# Side-chain choices in a nanobody against a RelE/ParE family toxin

The target was a bacterial RelE/ParE family toxin from a type II toxin-antitoxin system: MTYSLRIKASAARELARVDKSQKMRLVLAVDRLTENPHRGQQLKGELTGLRRIRVGDYRVIYEIDAGRLVVLVIRVGHRREIYRR

The starting binder was a 123-residue nanobody: QVQLQESGGGLVQPGGSLRLSCAASGFTFSSYYMNWVRQAPGEGREWVSSIRPNGDLTYYADSVKGRFTIARDNVKNTLYLLMDSLKSDDTAVYYCARSPVLPLQLLDLIDSWGQGTQVTVSS

Predicted complex (target, then binder):
Amino acid sequence: MTYSLRIKASAARELARVDKSQKMRLVLAVDRLTENPHRGQQLKGELTGLRRIRVGDYRVIYEIDAGRLVVLVIRVGHRREIYRR
Amino acid sequence: QVQLQESGGGLVQPGGSLRLSCAASGFTFSSYYMNWVRQAPGEGREWVSSIRPNGDLTYYADSVKGRFTIARDNVKNTLYLLMDSLKSDDTAVYYCARSPVLPLQLLDLIDSWGQGTQVTVSS
């Protein structure tokens, strides 16, 4: 079962600011979510309903719409910065 | 040297269809993501669609999903974009583009561009 991939405009801007080599690693990891989106860690608290993967020092926060088979990337950022928003 | 040559653009009425082709040479076509990117008059370039190296998964911008179909033929080294239900805001130059990864809206991840083919949708 393969999901389509979408990215919020704000997350795309966050990703664009990452240096190119790390950006390439991030997009490869995000692309793999289309094959197994549930492999990311479920989040709790105010981020309940969202999931996270780790890519080096970076984190990707996303949601799964299982009904439409969509992975939506919500945030991308360094582990020290990602939760301040 | 990498060469990407688009063809198949033209003038079409709203609701019409058009098929774009991109002939690729100078690299191992089946090793790369291939992409369509468009640029409307007076605007920046907009990612439209991508396809994995082996063709098993395709990706679309929300603005074209359900209307456009990307395809590739790794024997003929050719990329395609089938455009249906065309609207006036689809008017743009359409570029064939190569990337090592899925670029989404991150056009700096594209490493080679074609010269573009004009698509004009007008009543």

The site combined the target's N-terminal loop and strand (T2 to I7) with a helical surface (A12 to E35). Initially, the binder's CDR1 and CDR2 loops gathered around target D31, while CDR3 lay against hydrophobic target residues, including L15, M24 and V27, and formed a salt bridge with target K23.

Numbering runs sequentially along each chain, and every substitution was in the binder. All structures and outcomes were computed from predicted interfaces, not measured.

## 1. Positions 57, 104 and 106

The first mutant combined L to Y at position 57 with L to F at positions 104 and 106. It ranked better than the start and became the baseline.

Where leucine had only grazed the strand, F104 rested against target L5, I7 and V27. F106 added target A12 to its helical contacts, and Y57 hydrogen-bonded to the backbone of target T2. The larger rings together may have outweighed the loss of binder R52's salt bridges to target D31 and E35.

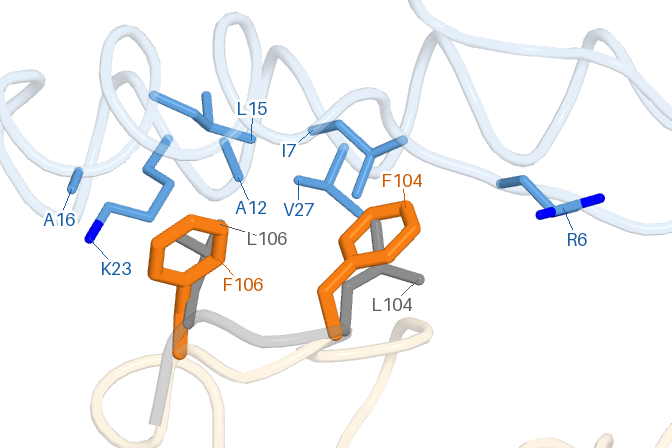
L to F at positions 104 and 106 near target I7, A12 and V27, with old side chains gray, new ones orange and target residues blue. Each close-up shows one of several predicted models, with close polar atoms joined by dashes; the text goes by what most predictions agree on, which may be fewer bonds.

## 2. Positions 52, 56 and 59

Changing R to I at position 52, D to Q at position 56 and Y to L at position 59 was predicted to diminish binding sharply.

No reliable pose emerged. All three original residues had hydrogen-bonded to the target's N-terminal stretch, so weakening that polar network was a plausible cause.

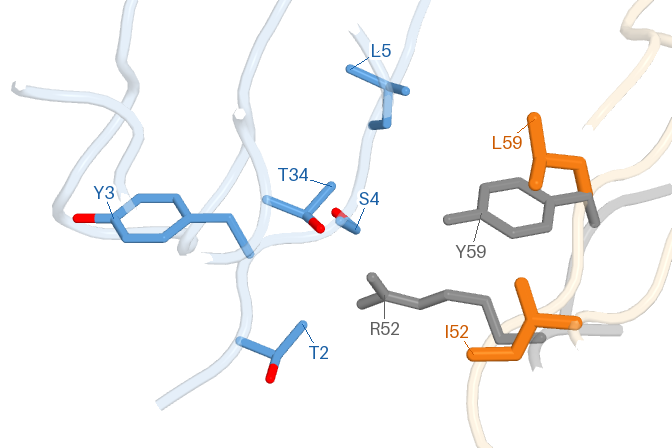
R to I at position 52 and Y to L at position 59, beside target Y3, L5 and T34.

## 3. Position 101

A single substitution, V to L at position 101, ranked far worse than the baseline.

Valine had nestled among target M24, V27 and L28. Leucine lost target V27, and neighbouring binder P100 lost target M24. Since both side chains are hydrophobic, the result suggested a spot closely matched to valine's size and shape.

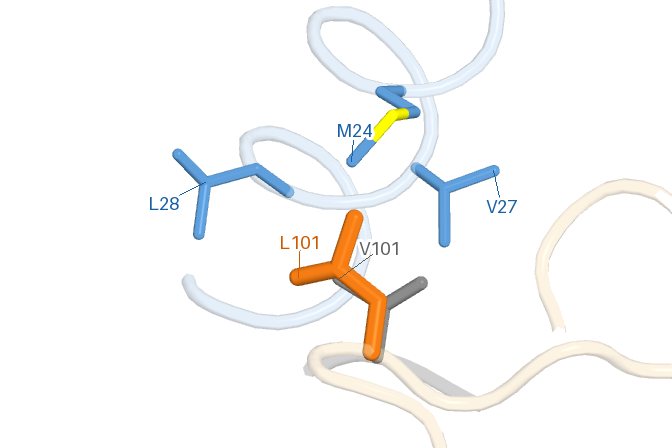
V to L at position 101, among target M24, V27 and L28.

## 4. Positions 57, 100 and 104

This mutant carried Y to H at position 57, P to T at position 100 and F to L at position 104. It ranked about level with the baseline and was not kept.

L104 made no consistent contact, T100 only brushed target M24, and H57 covered less of the target's N-terminus. Binder R52 regained its salt bridge to target D31, perhaps offsetting the lost packing.

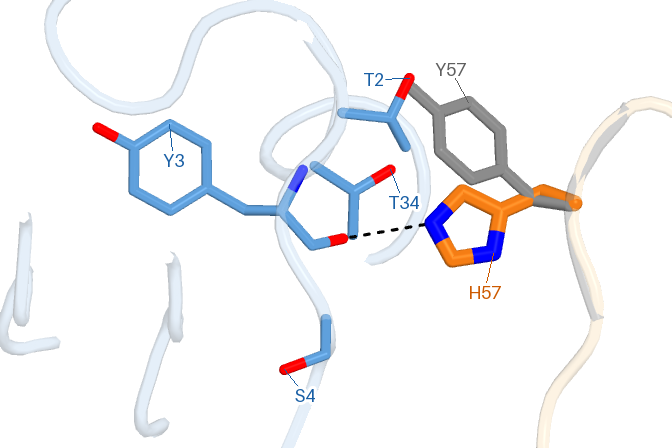
Y to H at position 57 near target T2, Y3 and S4, with the old binder overlaid on the new pose.

## 5. Positions 52, 102 and 106

Together, R to K at position 52, L to R at position 102 and F to R at position 106 were expected to reduce affinity greatly.

The mutant could not be placed with confidence. L102 had covered target L5, and F106 the patch around target L15 and A16. Burying charges against such nonpolar surfaces was probably costly.

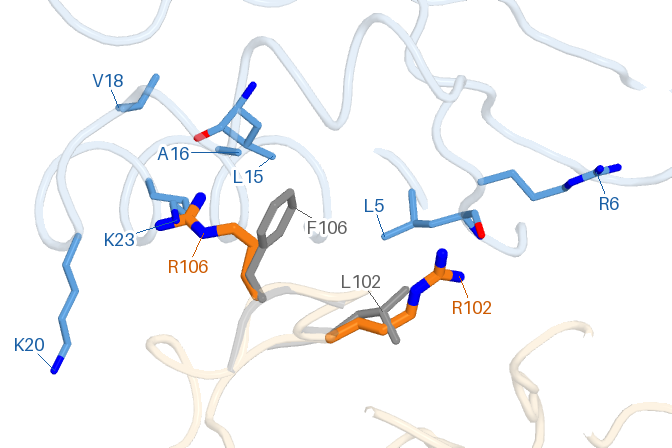
L to R at position 102 and F to R at position 106, overlaid on the earlier pose near target L5, L15 and A16.

## 6. Position 53

On its own, P to R at position 53 was predicted to boost binding, and this mutant became the baseline.

Proline had made no lasting contact, whereas arginine formed a salt bridge with target D31. No other contacts were gained or lost, so the new charge pair was the likely source of the benefit.

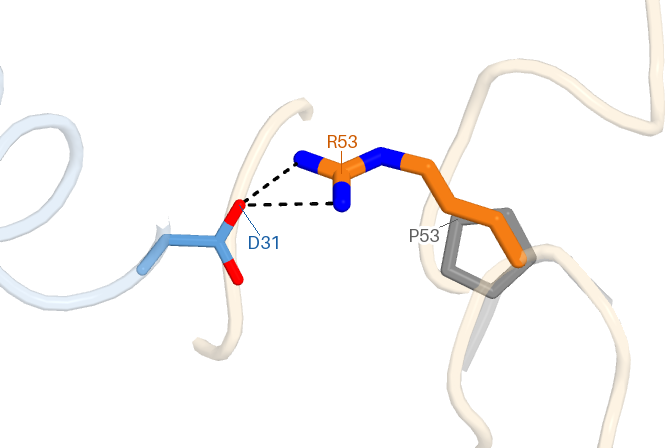
P to R at position 53, beside target D31.

## 7. Positions 54, 102 and 105

With N to G at position 54, L to P at position 102 and Q to G at position 105, expected affinity hardly changed, and the baseline stayed.

Neither glycine replaced a close contact. P102 traded target L5 for V27, L28 and D31, while binder R52 took over the salt bridge to target D31 from binder R53. These exchanges apparently balanced out.

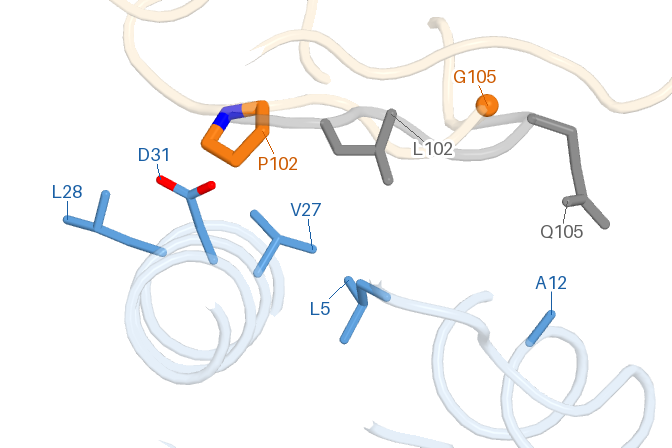
L to P at position 102 and Q to G at position 105, with target L5, A12, V27, L28 and D31.

## 8. Positions 57, 101 and 109

Combining Y to M at position 57, V to I at position 101 and L to W at position 109 gave a mutant that ranked far worse.

Its pose was uncertain. V101 and L109 had both leaned on target M24 and V27, so enlarging them may have crowded that helix. The contribution of M57 could not be separated.

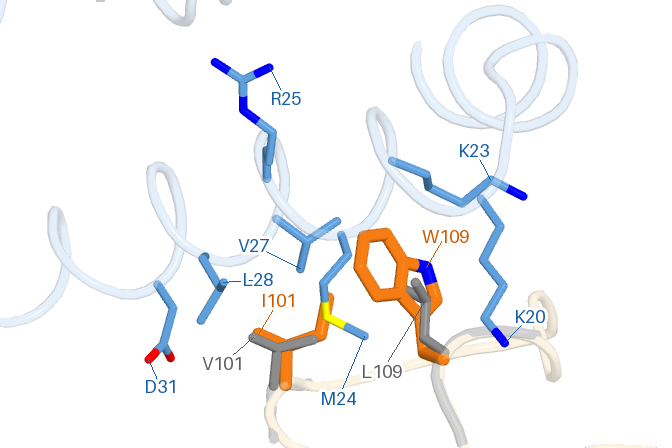
V to I at position 101 and L to W at position 109, overlaid on the earlier pose near target K23, M24 and V27.

## 9. Positions 52, 106 and 109

Next came R to M at position 52, F to T at position 106 and L to Y at position 109, which were predicted to diminish binding severely.

No dependable complex was found. Methionine lacks the polar group with which R52 could bond to target T2 and Y3, threonine probably covered less of the target L15 patch, and tyrosine may have been too bulky beside target M24.

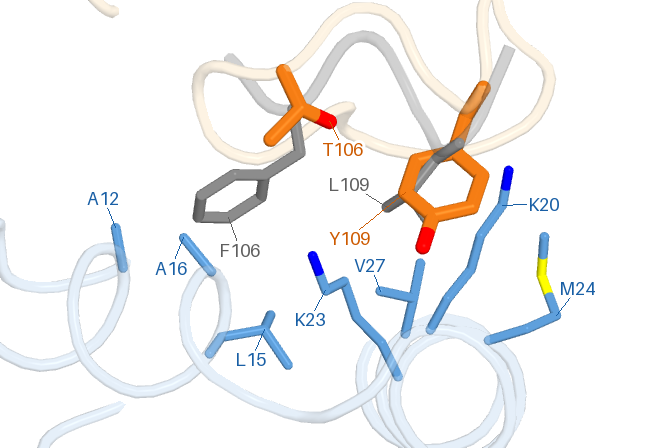
F to T at position 106 and L to Y at position 109, near target L15, K23 and M24.

## 10. Positions 33, 59 and 106

The mutant with Y to W at position 33, Y to D at position 59 and F to I at position 106 ranked far worse.

Its placement was unresolved. The original rings had engaged target D31, the strand at S4 and L5, and the L15 patch, respectively. Disturbing three separate footholds at once may have been too much.

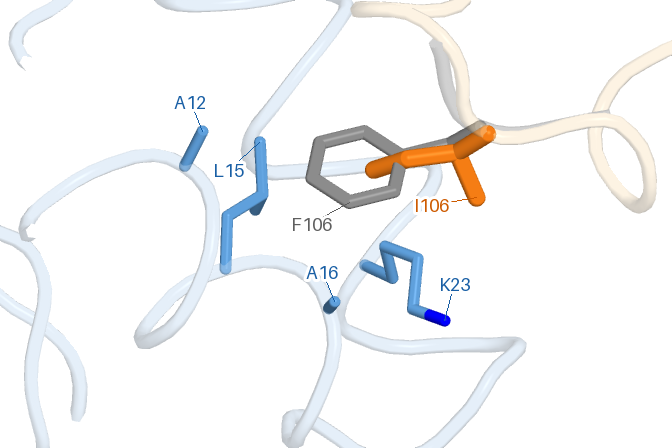
F to I at position 106, among target A12, L15, A16 and K23.

## 11. Positions 52, 53 and 57

Substituting R to H at position 52, R to N at position 53 and Y to R at position 57 was expected to reduce affinity substantially.

Without a trustworthy pose, the cause remained a guess. Asparagine could not preserve the salt bridge to target D31, and R57 put a charge where tyrosine had lain along target T2 to S4.

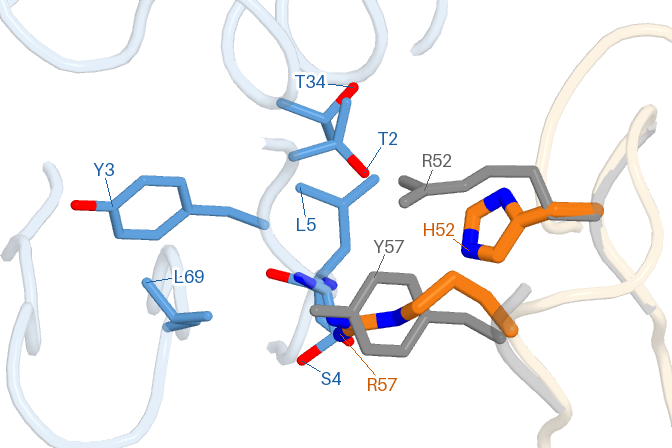
R to H at position 52 and Y to R at position 57, overlaid on the earlier pose near target T2, S4 and T34.

## 12. Positions 33, 53 and 59

This mutant joined Y to R at position 33, R to Q at position 53 and Y to L at position 59. It ranked far worse.

No clear binding mode appeared. Both binder partners of target D31 had been replaced, along with a strand contact. Supplying arginine at position 33 evidently did not compensate.

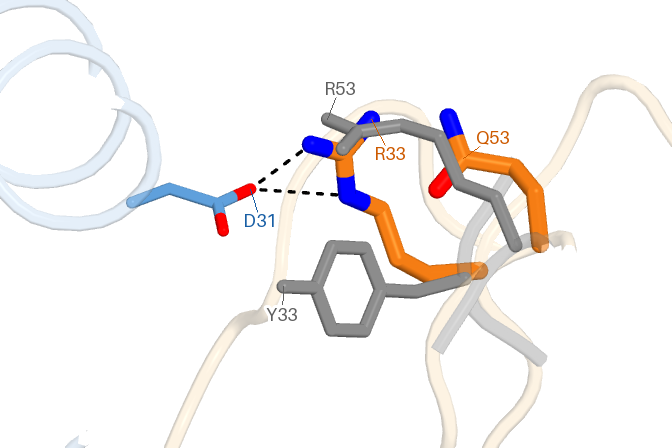
Y to R at position 33 and R to Q at position 53, beside target D31.

## 13. Positions 33, 56 and 101

In combination, Y to K at position 33, D to N at position 56 and V to L at position 101 were predicted to diminish binding heavily.

The modelled arrangement was unreliable. L101 had already been harmful alone, and disturbing the hydrogen bonds from Y33 to target D31 and from D56 to target T2 may have added to the cost.

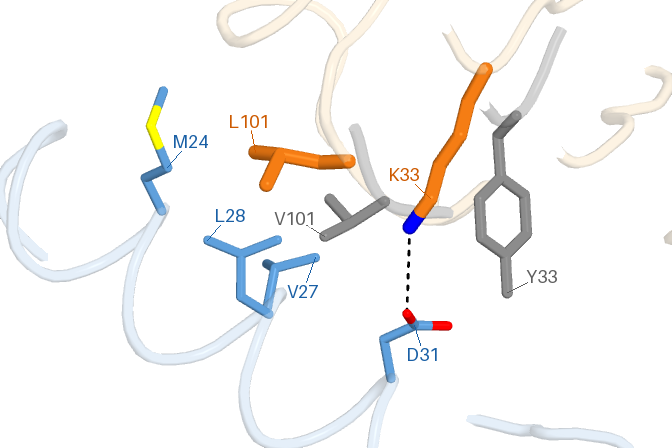
Y to K at position 33 and V to L at position 101, with target M24, V27, L28 and D31.

## 14. Positions 33, 102 and 109

With Y to K at position 33, L to I at position 102 and L to W at position 109, the mutant ranked far worse.

It had no convincing pose. The original residues had met target D31, L5 and the helix around M24, respectively. K33 and W109 had each appeared in an earlier poor mutant, making both suspects without isolating either.

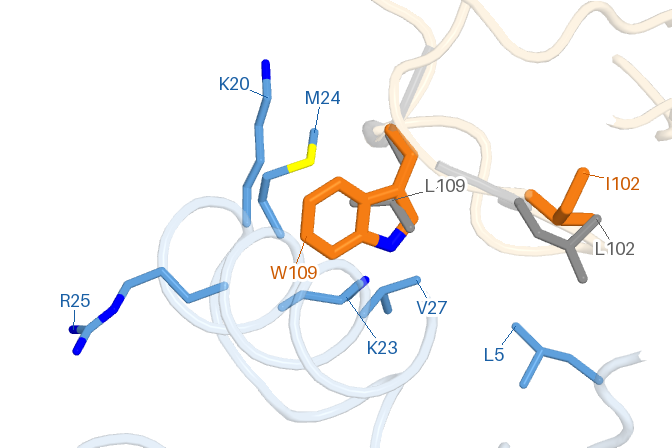
L to I at position 102 and L to W at position 109, overlaid on the earlier pose near target L5, M24 and V27.

## 15. Positions 52, 59 and 108

Changing R to Y at position 52, Y to E at position 59 and D to N at position 108 was expected to reduce affinity steeply.

The new contacts could not be established. N108 lacked the charge that had paired with target K23, while the other substitutions probably disturbed the hold on target T2 to L5.

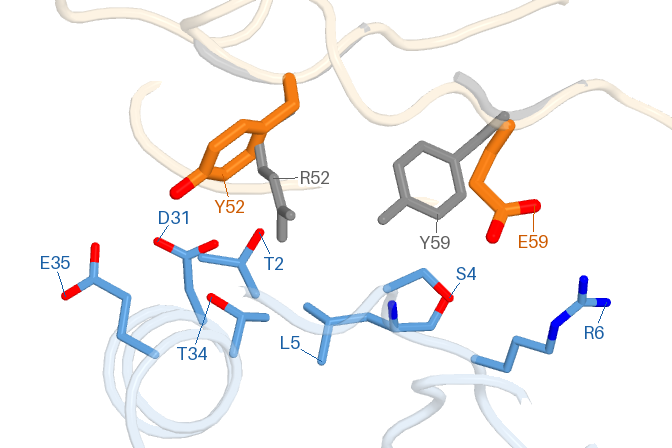
R to Y at position 52 and Y to E at position 59, overlaid on the earlier pose near target T2, S4 and L5.

## 16. Positions 52, 54 and 57

Together, R to H at position 52, N to G at position 54 and Y to I at position 57 were expected to enhance affinity. This mutant became the baseline.

H52 gave up arginine's hydrogen bonds and only skimmed the target. I57 still touched target T2 and S4 but lost tyrosine's hydrogen bond, and position 54 remained without a stable contact. The contacts did not explain the gain.

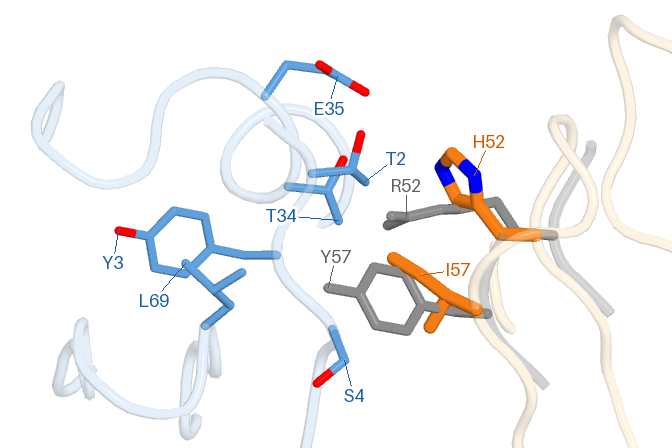
R to H at position 52 and Y to I at position 57, near target T2, S4, T34 and E35.

## 17. Positions 52, 100 and 101

A mutant bearing H to R at position 52, P to S at position 100 and V to P at position 101 ranked worse.

R52 hydrogen-bonded to target Y3 and T34, and P101 touched target M24, V27 and L28, but S100 lost proline's contact with target M24. Moving the rigid proline one place along may have strained CDR3.

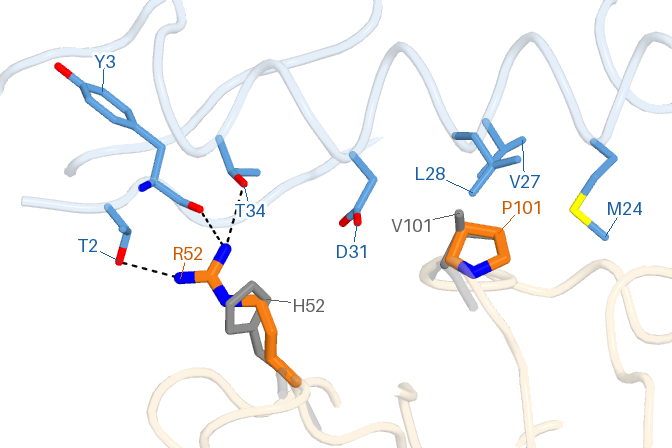
H to R at position 52 and V to P at position 101, with target Y3, M24, V27 and T34.

## 18. Position 108

Alone, D to Y at position 108 was predicted to diminish binding markedly.

Tyrosine still touched target K20, but the salt bridge to target K23 became a hydrogen bond. Binder P100, F104 and L109 also lost some helical packing. A negative charge beside these lysines probably helped seat the whole loop.

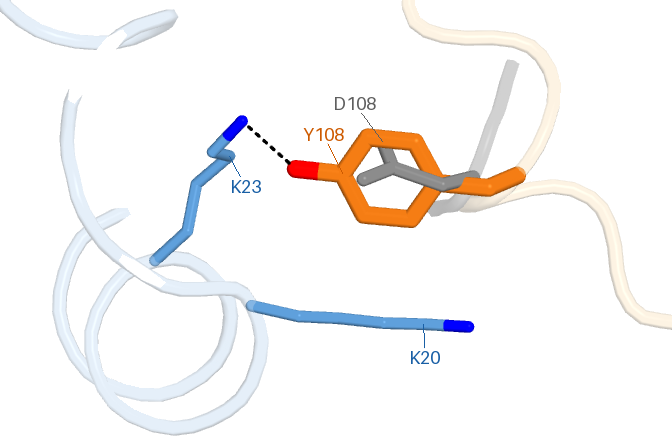
D to Y at position 108, beside target K20 and K23.

## 19. Positions 56, 57 and 108

With D to T at position 56, I to S at position 57 and D to E at position 108, predicted binding was essentially unchanged, and the baseline was retained.

T56 picked up target T2 as S57 released it. E108 preserved the salt bridge to target K23, suggesting that charge mattered more than length here.

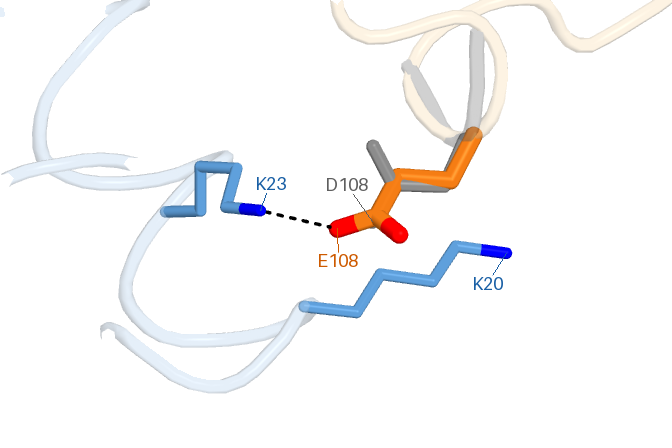
D to E at position 108, beside target K20 and K23.

## The resulting design and what the target wants

Mutant 16 was the best overall and ranked far better than the start. It carried H52, R53, G54, I57, F104 and F106: QVQLQESGGGLVQPGGSLRLSCAASGFTFSSYYMNWVRQAPGEGREWVSSIHRGGDITYYADSVKGRFTIARDNVKNTLYLLMDSLKSDDTAVYYCARSPVLPFQFLDLIDSWGQGTQVTVSS

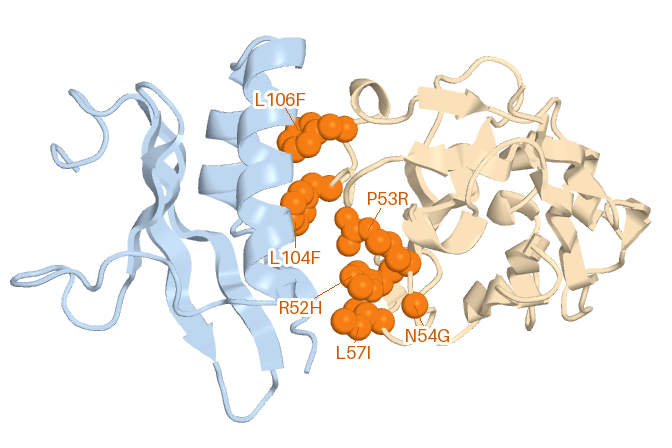
The final complex, with the target pale blue, the binder pale orange and side chains differing from the start as orange spheres.

The predictions favored a closely fitted hydrophobic CDR3: compact P100 and V101 against target M24, V27 and L28, leucine at 109 along the same helix, F104 spanning strand and helix, and F106 over target A12, L15 and A16. The two phenylalanines arrived together, so their separate worth remained unknown.

Beside that surface, the predictions favored complementary charges: arginine at binder position 53 for target D31, and an acid at 108 for target K23. Binder Y33 hydrogen-bonded to target D31, and binder Y59 held the target strand. Every mutant replacing either tyrosine ranked far worse, though always with other substitutions present. Position 57 accepted several uncharged side chains, and hydrogen bonds from position 52 appeared dispensable.

The clearest things to avoid were lengthening V101 to leucine and giving up the acid at 108. On the weaker evidence of combined substitutions, the predictions also disfavored large aromatics at 109 and positive charges at 102 and 106.